Side-chain swaps in a minibinder against an archaeal DUF3892 protein

The binder covers a patch of beta strands and adjoining loops on a DUF3892 domain-containing protein from a Nitrosopumilales archaeon. It is a 63-residue minibinder that faces this surface with two helices. All structures and binding outcomes here are predictions, with no affinity measurements behind them.

Target: MTNLLITCKQESEGRITHVEVQDAGMQPISQVIAWIDSGHSFYALENYERAIVHKKQHPESKRWFLTTNPDDTNENNLDFLPTCK

Starting binder: MSFEERKEMIESILRALGKRADKAGSEEAERLRKIAEALVDMLFDVEDEHKAEEKAKSSGANQ

The two are predicted to dock like this:
């Protein structure tokens, strides 16, 4: 119930701006972050394996983004997701 | 089965699905993806049961 699947991404200016959440539709990443803050869990399938999605704040820009590797400040952790059609 | 054994069994099946999907056409890959989604749901259930067991132990459950 509380584990939500992200299936694809949309990008603008080289950054992910929206993701498709299975059964909840296209969502801006700010909404996904709000749901994470509310206690929802998100995941994606990377090569048919579960990858838990976390929020992280970039240490320099202070912008919040989604990542599958919370120890990494690189914003490209979700590049494996296909672009939404 | 122990938590670790149940988790590893599910994860090994997921790895096998991924290897099969590398060789699959798009229709078969989509079927395998749906199976993987179901296995991940089971994996979450196994982990949730384990976390509840561990929380009960560490919290002194009777409080």
């Amino acid at each position: 119930m509380t584990n939500l699947l992200i299936t694809c991404k949309q990008e603008s200016e080289g950054r992910i701006t929206h993701v498709e959440v299975q059964d909840a539709g296209m969502q801006p990443i700010s909404q996904v972050i709000a749901w994470i803050d509310s206690g929802h869990s998100f995941y994606a399938l990377e090569n048919y394996e579960r990858a838990i999605v976390h929020k992280k704040q970039h240490p320099e820009s202070k912008r919040w983004f989604l990542t599958t590797n919370p120890d990494d400040t690189n914003e490209n952790n979700l590049d494996f997701l296909p672009t939404c059609k | 089965m122990s938590f670790e054994e149940r988790k590893e069994m599910i994860e090994s099946i997921l790895r096998a699905l991924g290897k099969r999907a590398d060789k699959a056409g798009s229709e078969e890959a989509e079927r395998l993806r749906k199976i993987a989604e179901a296995l991940v749901d089971m994996l979450f259930d196994v982990e949730d049961e384990h976390k509840a067991e561990e929380k009960a132990k560490s919290s002194g459950a009777n409080q």

Step 1. A21I replaces a helix 1 alanine that rests against the target's loop residue Tyr48. The swap is predicted to diminish binding sharply, and no reliable complex emerges. A branched side chain probably needs more room than the ring leaves here.

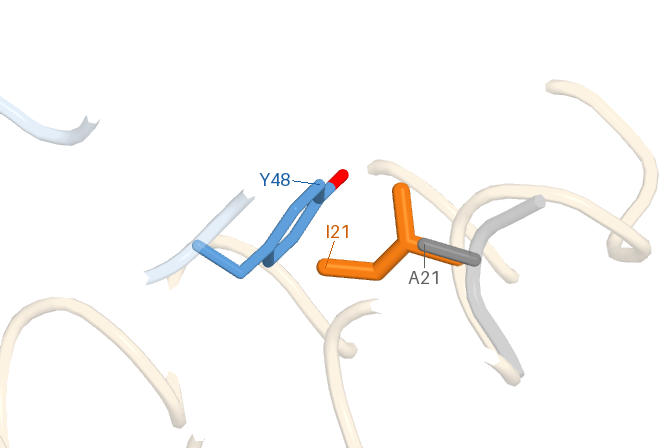
A21I near target Tyr48, with the old side chain gray, the new one orange and target residues blue. Here and below, any dashes link polar atoms that lie close in one sampled model; some don't hold up in repeat predictions, and the text doesn't count them.

Step 2. A36V enlarges a helix 2 residue that grazes the target's Leu45 and Tyr48. Predicted binding is about unchanged. Valine still only brushes them. Binder Asp41 gains a hydrogen bond to target Asn3 while Ala29 and Arg33 let go of target Tyr48, changes that may cancel. The starting sequence remains the best design so far.

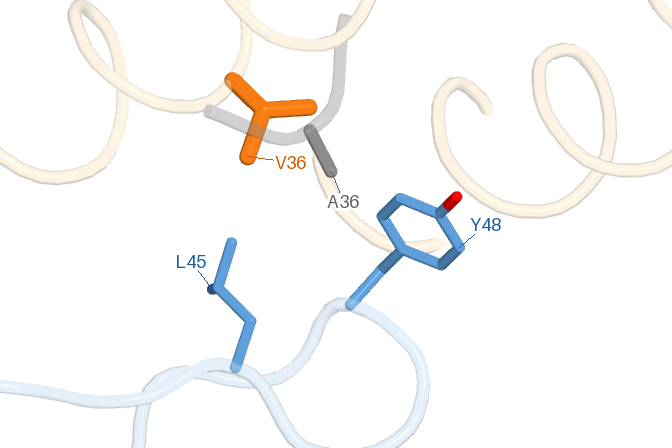
A36V beside target Leu45 and Tyr48.

Step 3. F44Y adds a hydroxyl to the helix 2 ring lying against the target's Asn3, Tyr43, Arg50 and Ile52. The variant holds level in silico and is not kept. Tyrosine loses Ile52 but retains the others, so the hydroxyl seems tolerable in this pose.

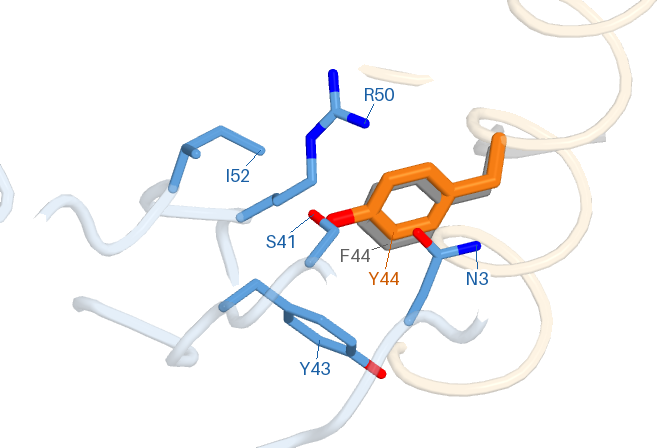
F44Y with target Asn3, Ser41, Tyr43, Arg50 and Ile52.

Step 4. L17V shortens a helix 1 residue with no lasting target contact. It outperforms the start in silico and is carried forward. Valine makes no steady contact either, but the pose shifts. Binder Arg15 and Lys19 take over target Tyr48 from Ala21, Ala29 and Arg33, and Arg15 forms a salt bridge with target Glu49. The benefit looks indirect, perhaps arising from how the helices pack.

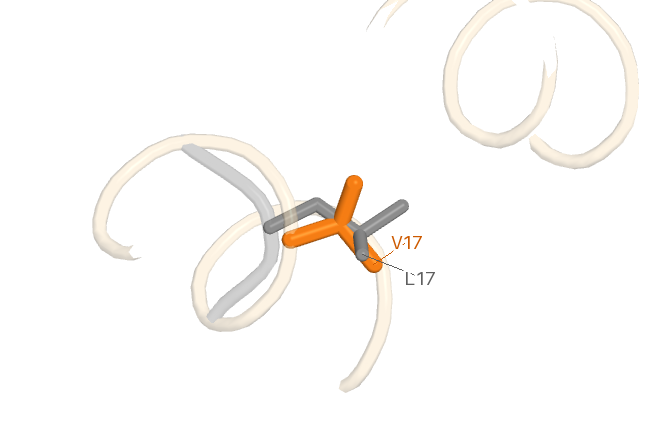
L17V, with no target residue near enough to draw.

Step 5. A36S puts a hydroxyl on an alanine that now has no steady target contact. Predicted binding falls steeply, leaving no dependable pose. The contacts don't explain this, though serine may lack a hydrogen-bond partner in this arrangement.

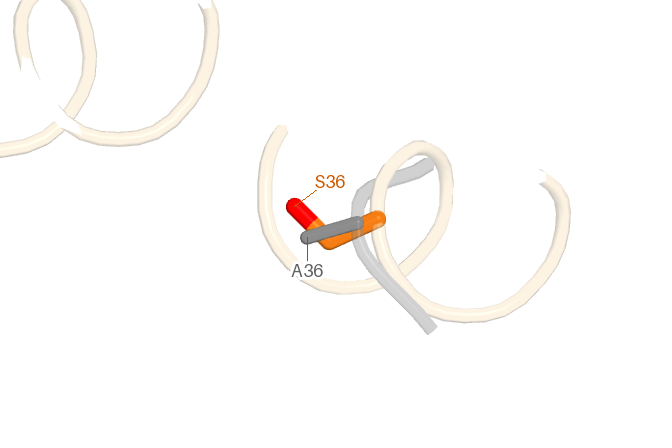
A36S, with no target residue within drawing range.

Step 6. D22L, R33H and L43W come together. Binder Asp22 packs and hydrogen-bonds with target Tyr48, Arg33 skims target Gln22, and Leu43 leans on target Arg50. The trio underperforms badly in silico, without a credible complex. The lost hydrogen bond and tryptophan's bulk are both suspects, but their effects cannot be separated.

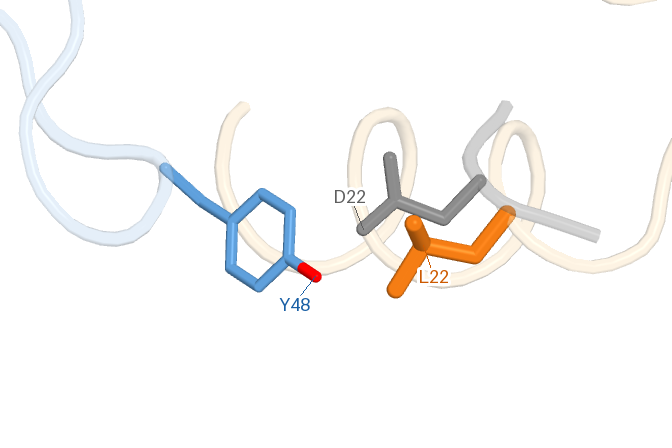
D22L next to target Tyr48.

Step 7. L43I changes the branching of the helix 2 leucine against target Arg50. Modelled binding stays about the same, and the swap is dropped. Isoleucine hardly reaches Arg50, but binder Leu14 and Gly18 pick up target Tyr48 and Glu37 hydrogen-bonds to target Gln22, which may compensate.

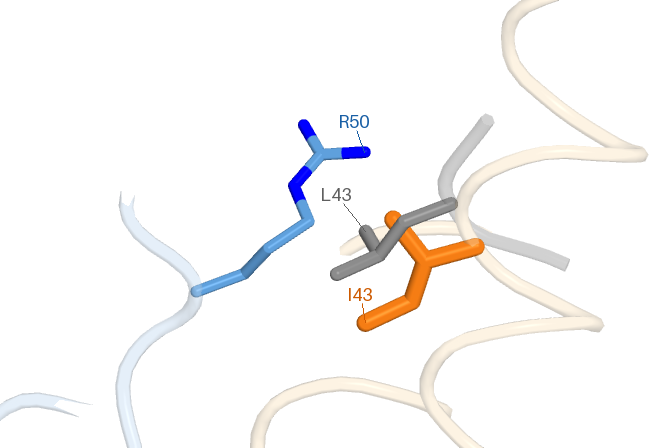
L43I alongside target Arg50.

Step 8. K19I, D22E and R33K alter two helix 1 residues that hold target Tyr48, plus the arginine grazing target Gln22. The set is predicted to diminish binding. Ile19 and Glu22 make no steady contact, Lys33 only brushes Tyr48, and binder Arg15 loses Tyr48 and Glu49. New packing by binder Ala21, Ala36 and Glu37 apparently fails to cover those losses.

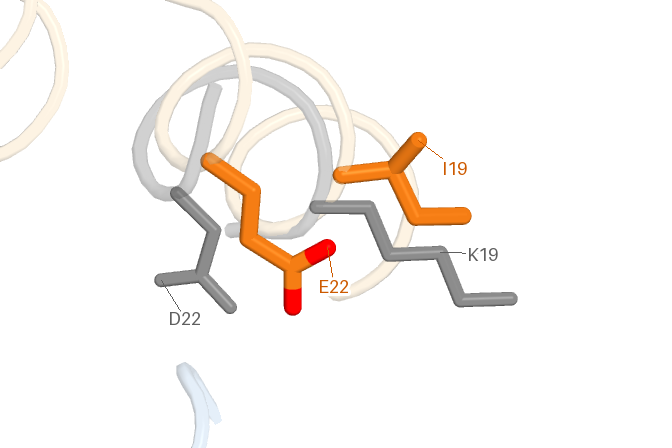
D22E and K19I, with no target residue close enough to show.

Step 9. R15V removes the helix 1 arginine that lies against the target's Tyr48 and Glu49 and pairs with the latter's charge. The variant underperforms by a wide margin in silico, with no trustworthy pose. Valine has neither the reach nor the charge on which this arrangement seems to depend.

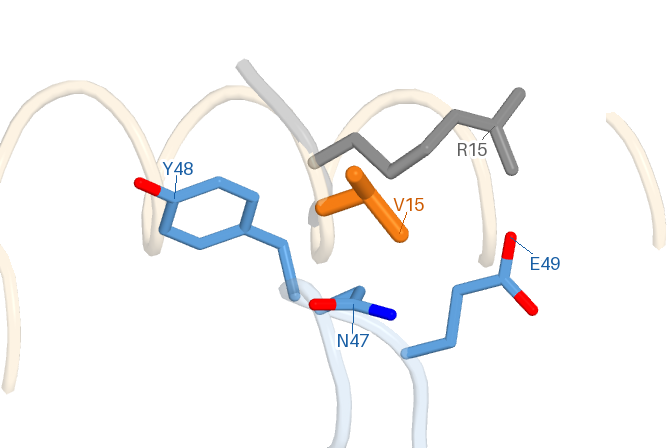
R15V near target Asn47, Tyr48 and Glu49.

Step 10. E37D shortens a helix 2 glutamate sitting near a like charge, target Asp23. Computed binding drops heavily, and no convincing complex forms. Aspartate keeps the negative charge while offering less hydrocarbon and poorer helix propensity, any of which could matter.

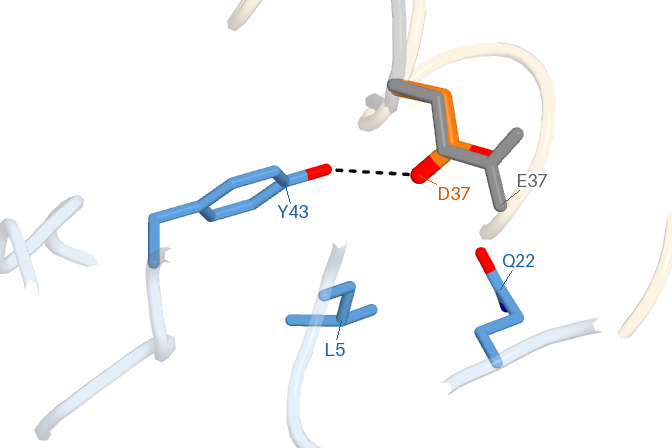
E37D with target Leu5, Gln22 and Tyr43.

Step 11. F44Y returns on the L17V background, where binder Phe44 touches target Ser41 as well as Asn3, Tyr43, Arg50 and Ile52. This time it is predicted to diminish binding greatly, and the pose becomes uncertain. The ring may now sit too snugly to accept the hydroxyl it tolerated in step 3.

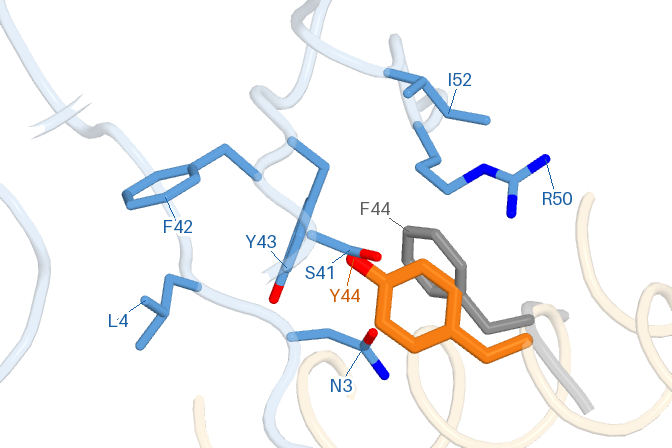
F44Y among target residues including Asn3, Ser41, Tyr43, Arg50 and Ile52.

Step 12. V40I adds a carbon to the helix 2 valine set against the target's Tyr43 and Arg50. It underperforms in silico. Isoleucine keeps both partners, and binder Lys7 even moves away from Arg50's like charge, so the contacts offer no explanation. The space may simply suit valine's size.

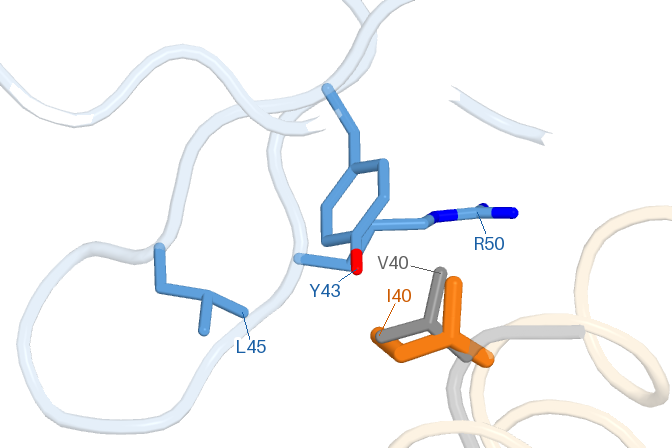
V40I against target Tyr43, Leu45 and Arg50.

Step 13. D22S, E37A and D41H remove three binder acids: Asp22 hydrogen-bonds to target Tyr48, Glu37 lies near target Asp23, and Asp41 hydrogen-bonds to target Asn3. Together they are predicted to diminish binding. The pose shifts, leaving Ser22 out of steady contact, Ala37 grazing target Leu5 and Gln22, and His41 hydrogen-bonded to Asp23. As in step 8, binder Ala21 and Ala36 reach Tyr48 while Arg15 loses its partners, possibly an unfavorable trade.

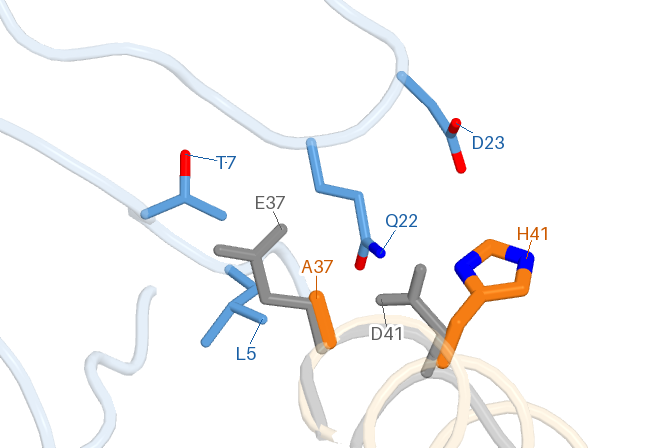
E37A and D41H with target Leu5, Thr7, Gln22 and Asp23.

Step 14. E47Y replaces the helix 2 glutamate that forms a salt bridge with target Arg50. In silico it underperforms severely and yields no reliable pose. A bulky, neutral ring cannot supply that charge pairing, which is the likely cause.

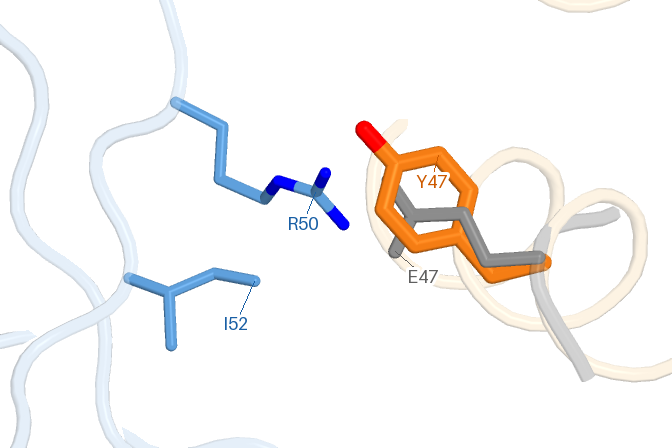
E47Y near target Arg50 and Ile52.

Step 15. A29K, E37I and L43Q all fall in helix 2. Binder Ala29 has no steady contact, Glu37 sits near target Asp23, and Leu43 rests on target Arg50. The combination is predicted to boost binding and becomes the best design so far. In a shifted pose, Ile37 packs against target Leu5 and Leu45, Lys29 makes a backbone hydrogen bond to target Tyr48, and Gln43 stays on Arg50. Binder Ala21 returns to Tyr48 as Arg15 stops packing there. Trading an acid near another acid for a hydrophobe against leucines makes chemical sense, but no single swap can claim the gain.

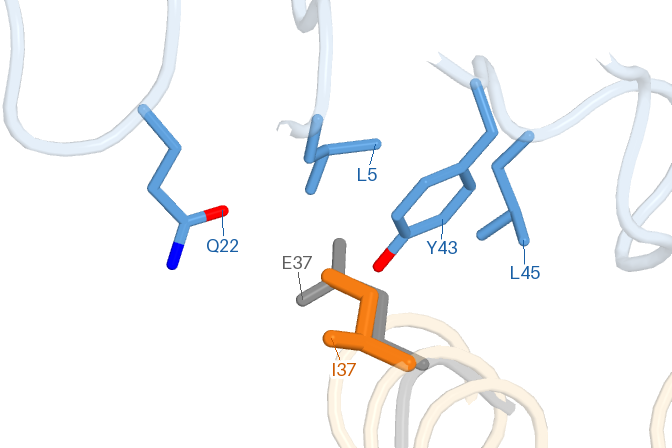
E37I with target Leu5, Gln22, Tyr43 and Leu45.

Step 16. L14H, F44I and E47D change a leucine grazing target Tyr48, the ring on target Asn3, Tyr43, Arg50 and Ile52, and the glutamate paired with Arg50. Predicted binding is much diminished, with no credible pose. Losing the broad aromatic face and shortening the acid could both hurt, and histidine may contribute too.

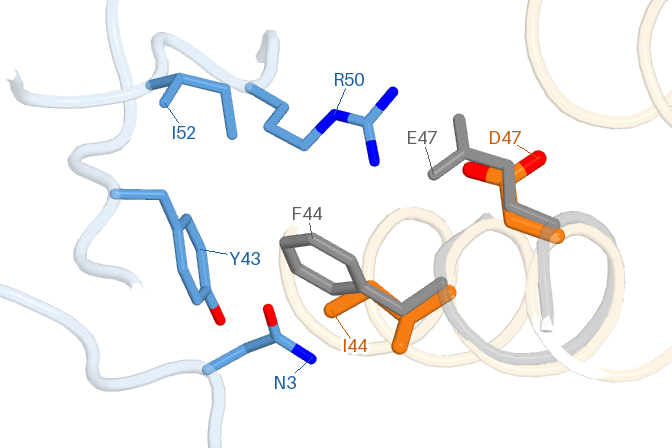
F44I and E47D with target Asn3, Tyr43, Arg50 and Ile52.

Step 17. A36S comes back, with binder Ala36 now packed against target Tyr48. It outperforms the best design so far in silico and is kept. Serine touches target Leu45 and Tyr48 and hydrogen-bonds to the Tyr48 backbone. Binder Val17 and Leu32 also close in on that tyrosine, while Lys29 loses its hydrogen bond. Unlike in step 5, the pose seems to put a partner within the hydroxyl's reach.

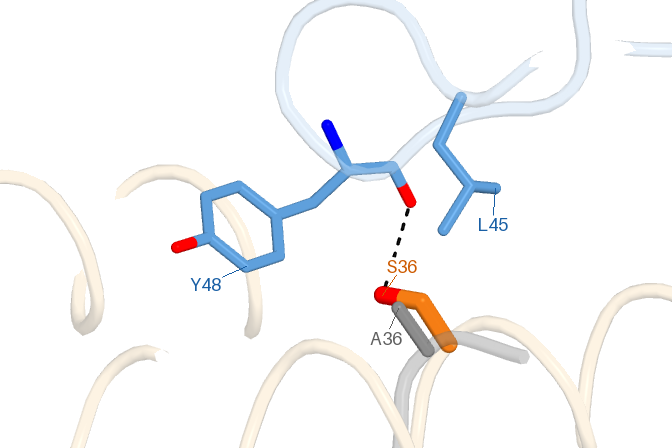
A36S beside target Leu45 and Tyr48.

Step 18. E11F places a ring at a helix 1 position with no lasting target contact. The swap is predicted to diminish binding and is discarded. Phenylalanine only skims target Glu49, although binder Arg33 gains Tyr48. A largely unpartnered hydrophobe may be a poor trade for glutamate.

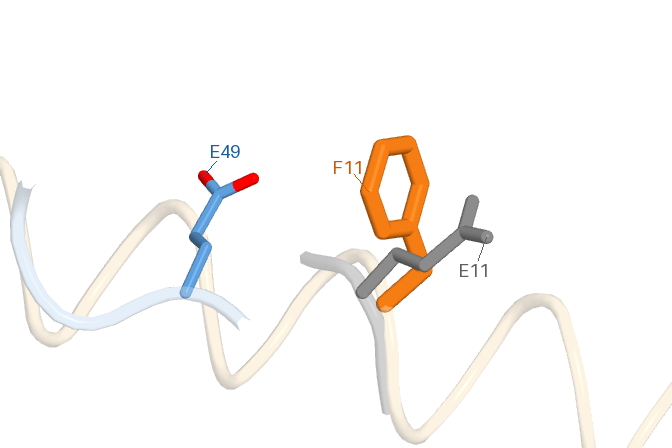
E11F near target Glu49.

The overall best is the step 17 design, carrying L17V, A29K, A36S, E37I and L43Q. It far outperforms the start in silico, and its interface is predicted with confidence.

Final binder: MSFEERKEMIESILRAVGKRADKAGSEEKERLRKISIALVDMQFDVEDEHKAEEKAKSSGANQ

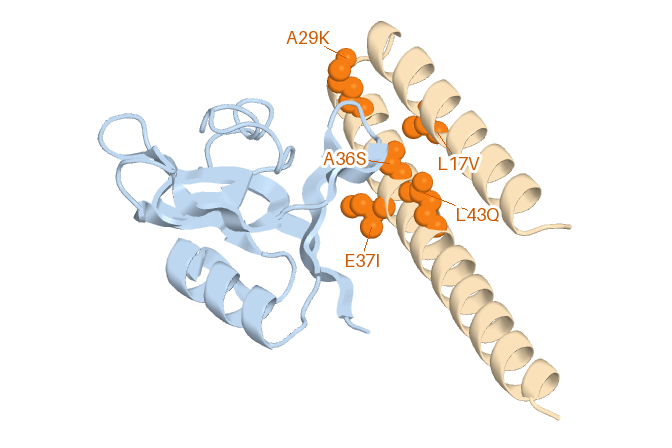
The final complex, with the target pale blue, the binder pale orange and side chains that differ from the start as orange spheres.

The predictions favor surrounding target Tyr48 with compact nonpolar side chains, here binder Val17, Ala21 and Leu32, plus a serine at 36 when the pose lets it reach the tyrosine's backbone. Along the strands, they favor a hydrophobe at binder position 37 for target Leu5 and Leu45, valine at 40 for Tyr43 and Arg50, and phenylalanine at 44 across Asn3, Tyr43, Arg50 and Ile52. Target Arg50 also takes a salt bridge from binder Glu47 and packing from Gln43, though the evidence for Gln43 and Ile37 comes only from a combined swap.

The models argue against extra bulk at binder positions 21 and 40, aspartate at 37, and aromatic replacements for Glu11 or Glu47. They also discourage removing Arg15 while it anchors the pose. Hydroxyls at 36 and 44 fare differently as the pose changes, so recheck such swaps on each new background.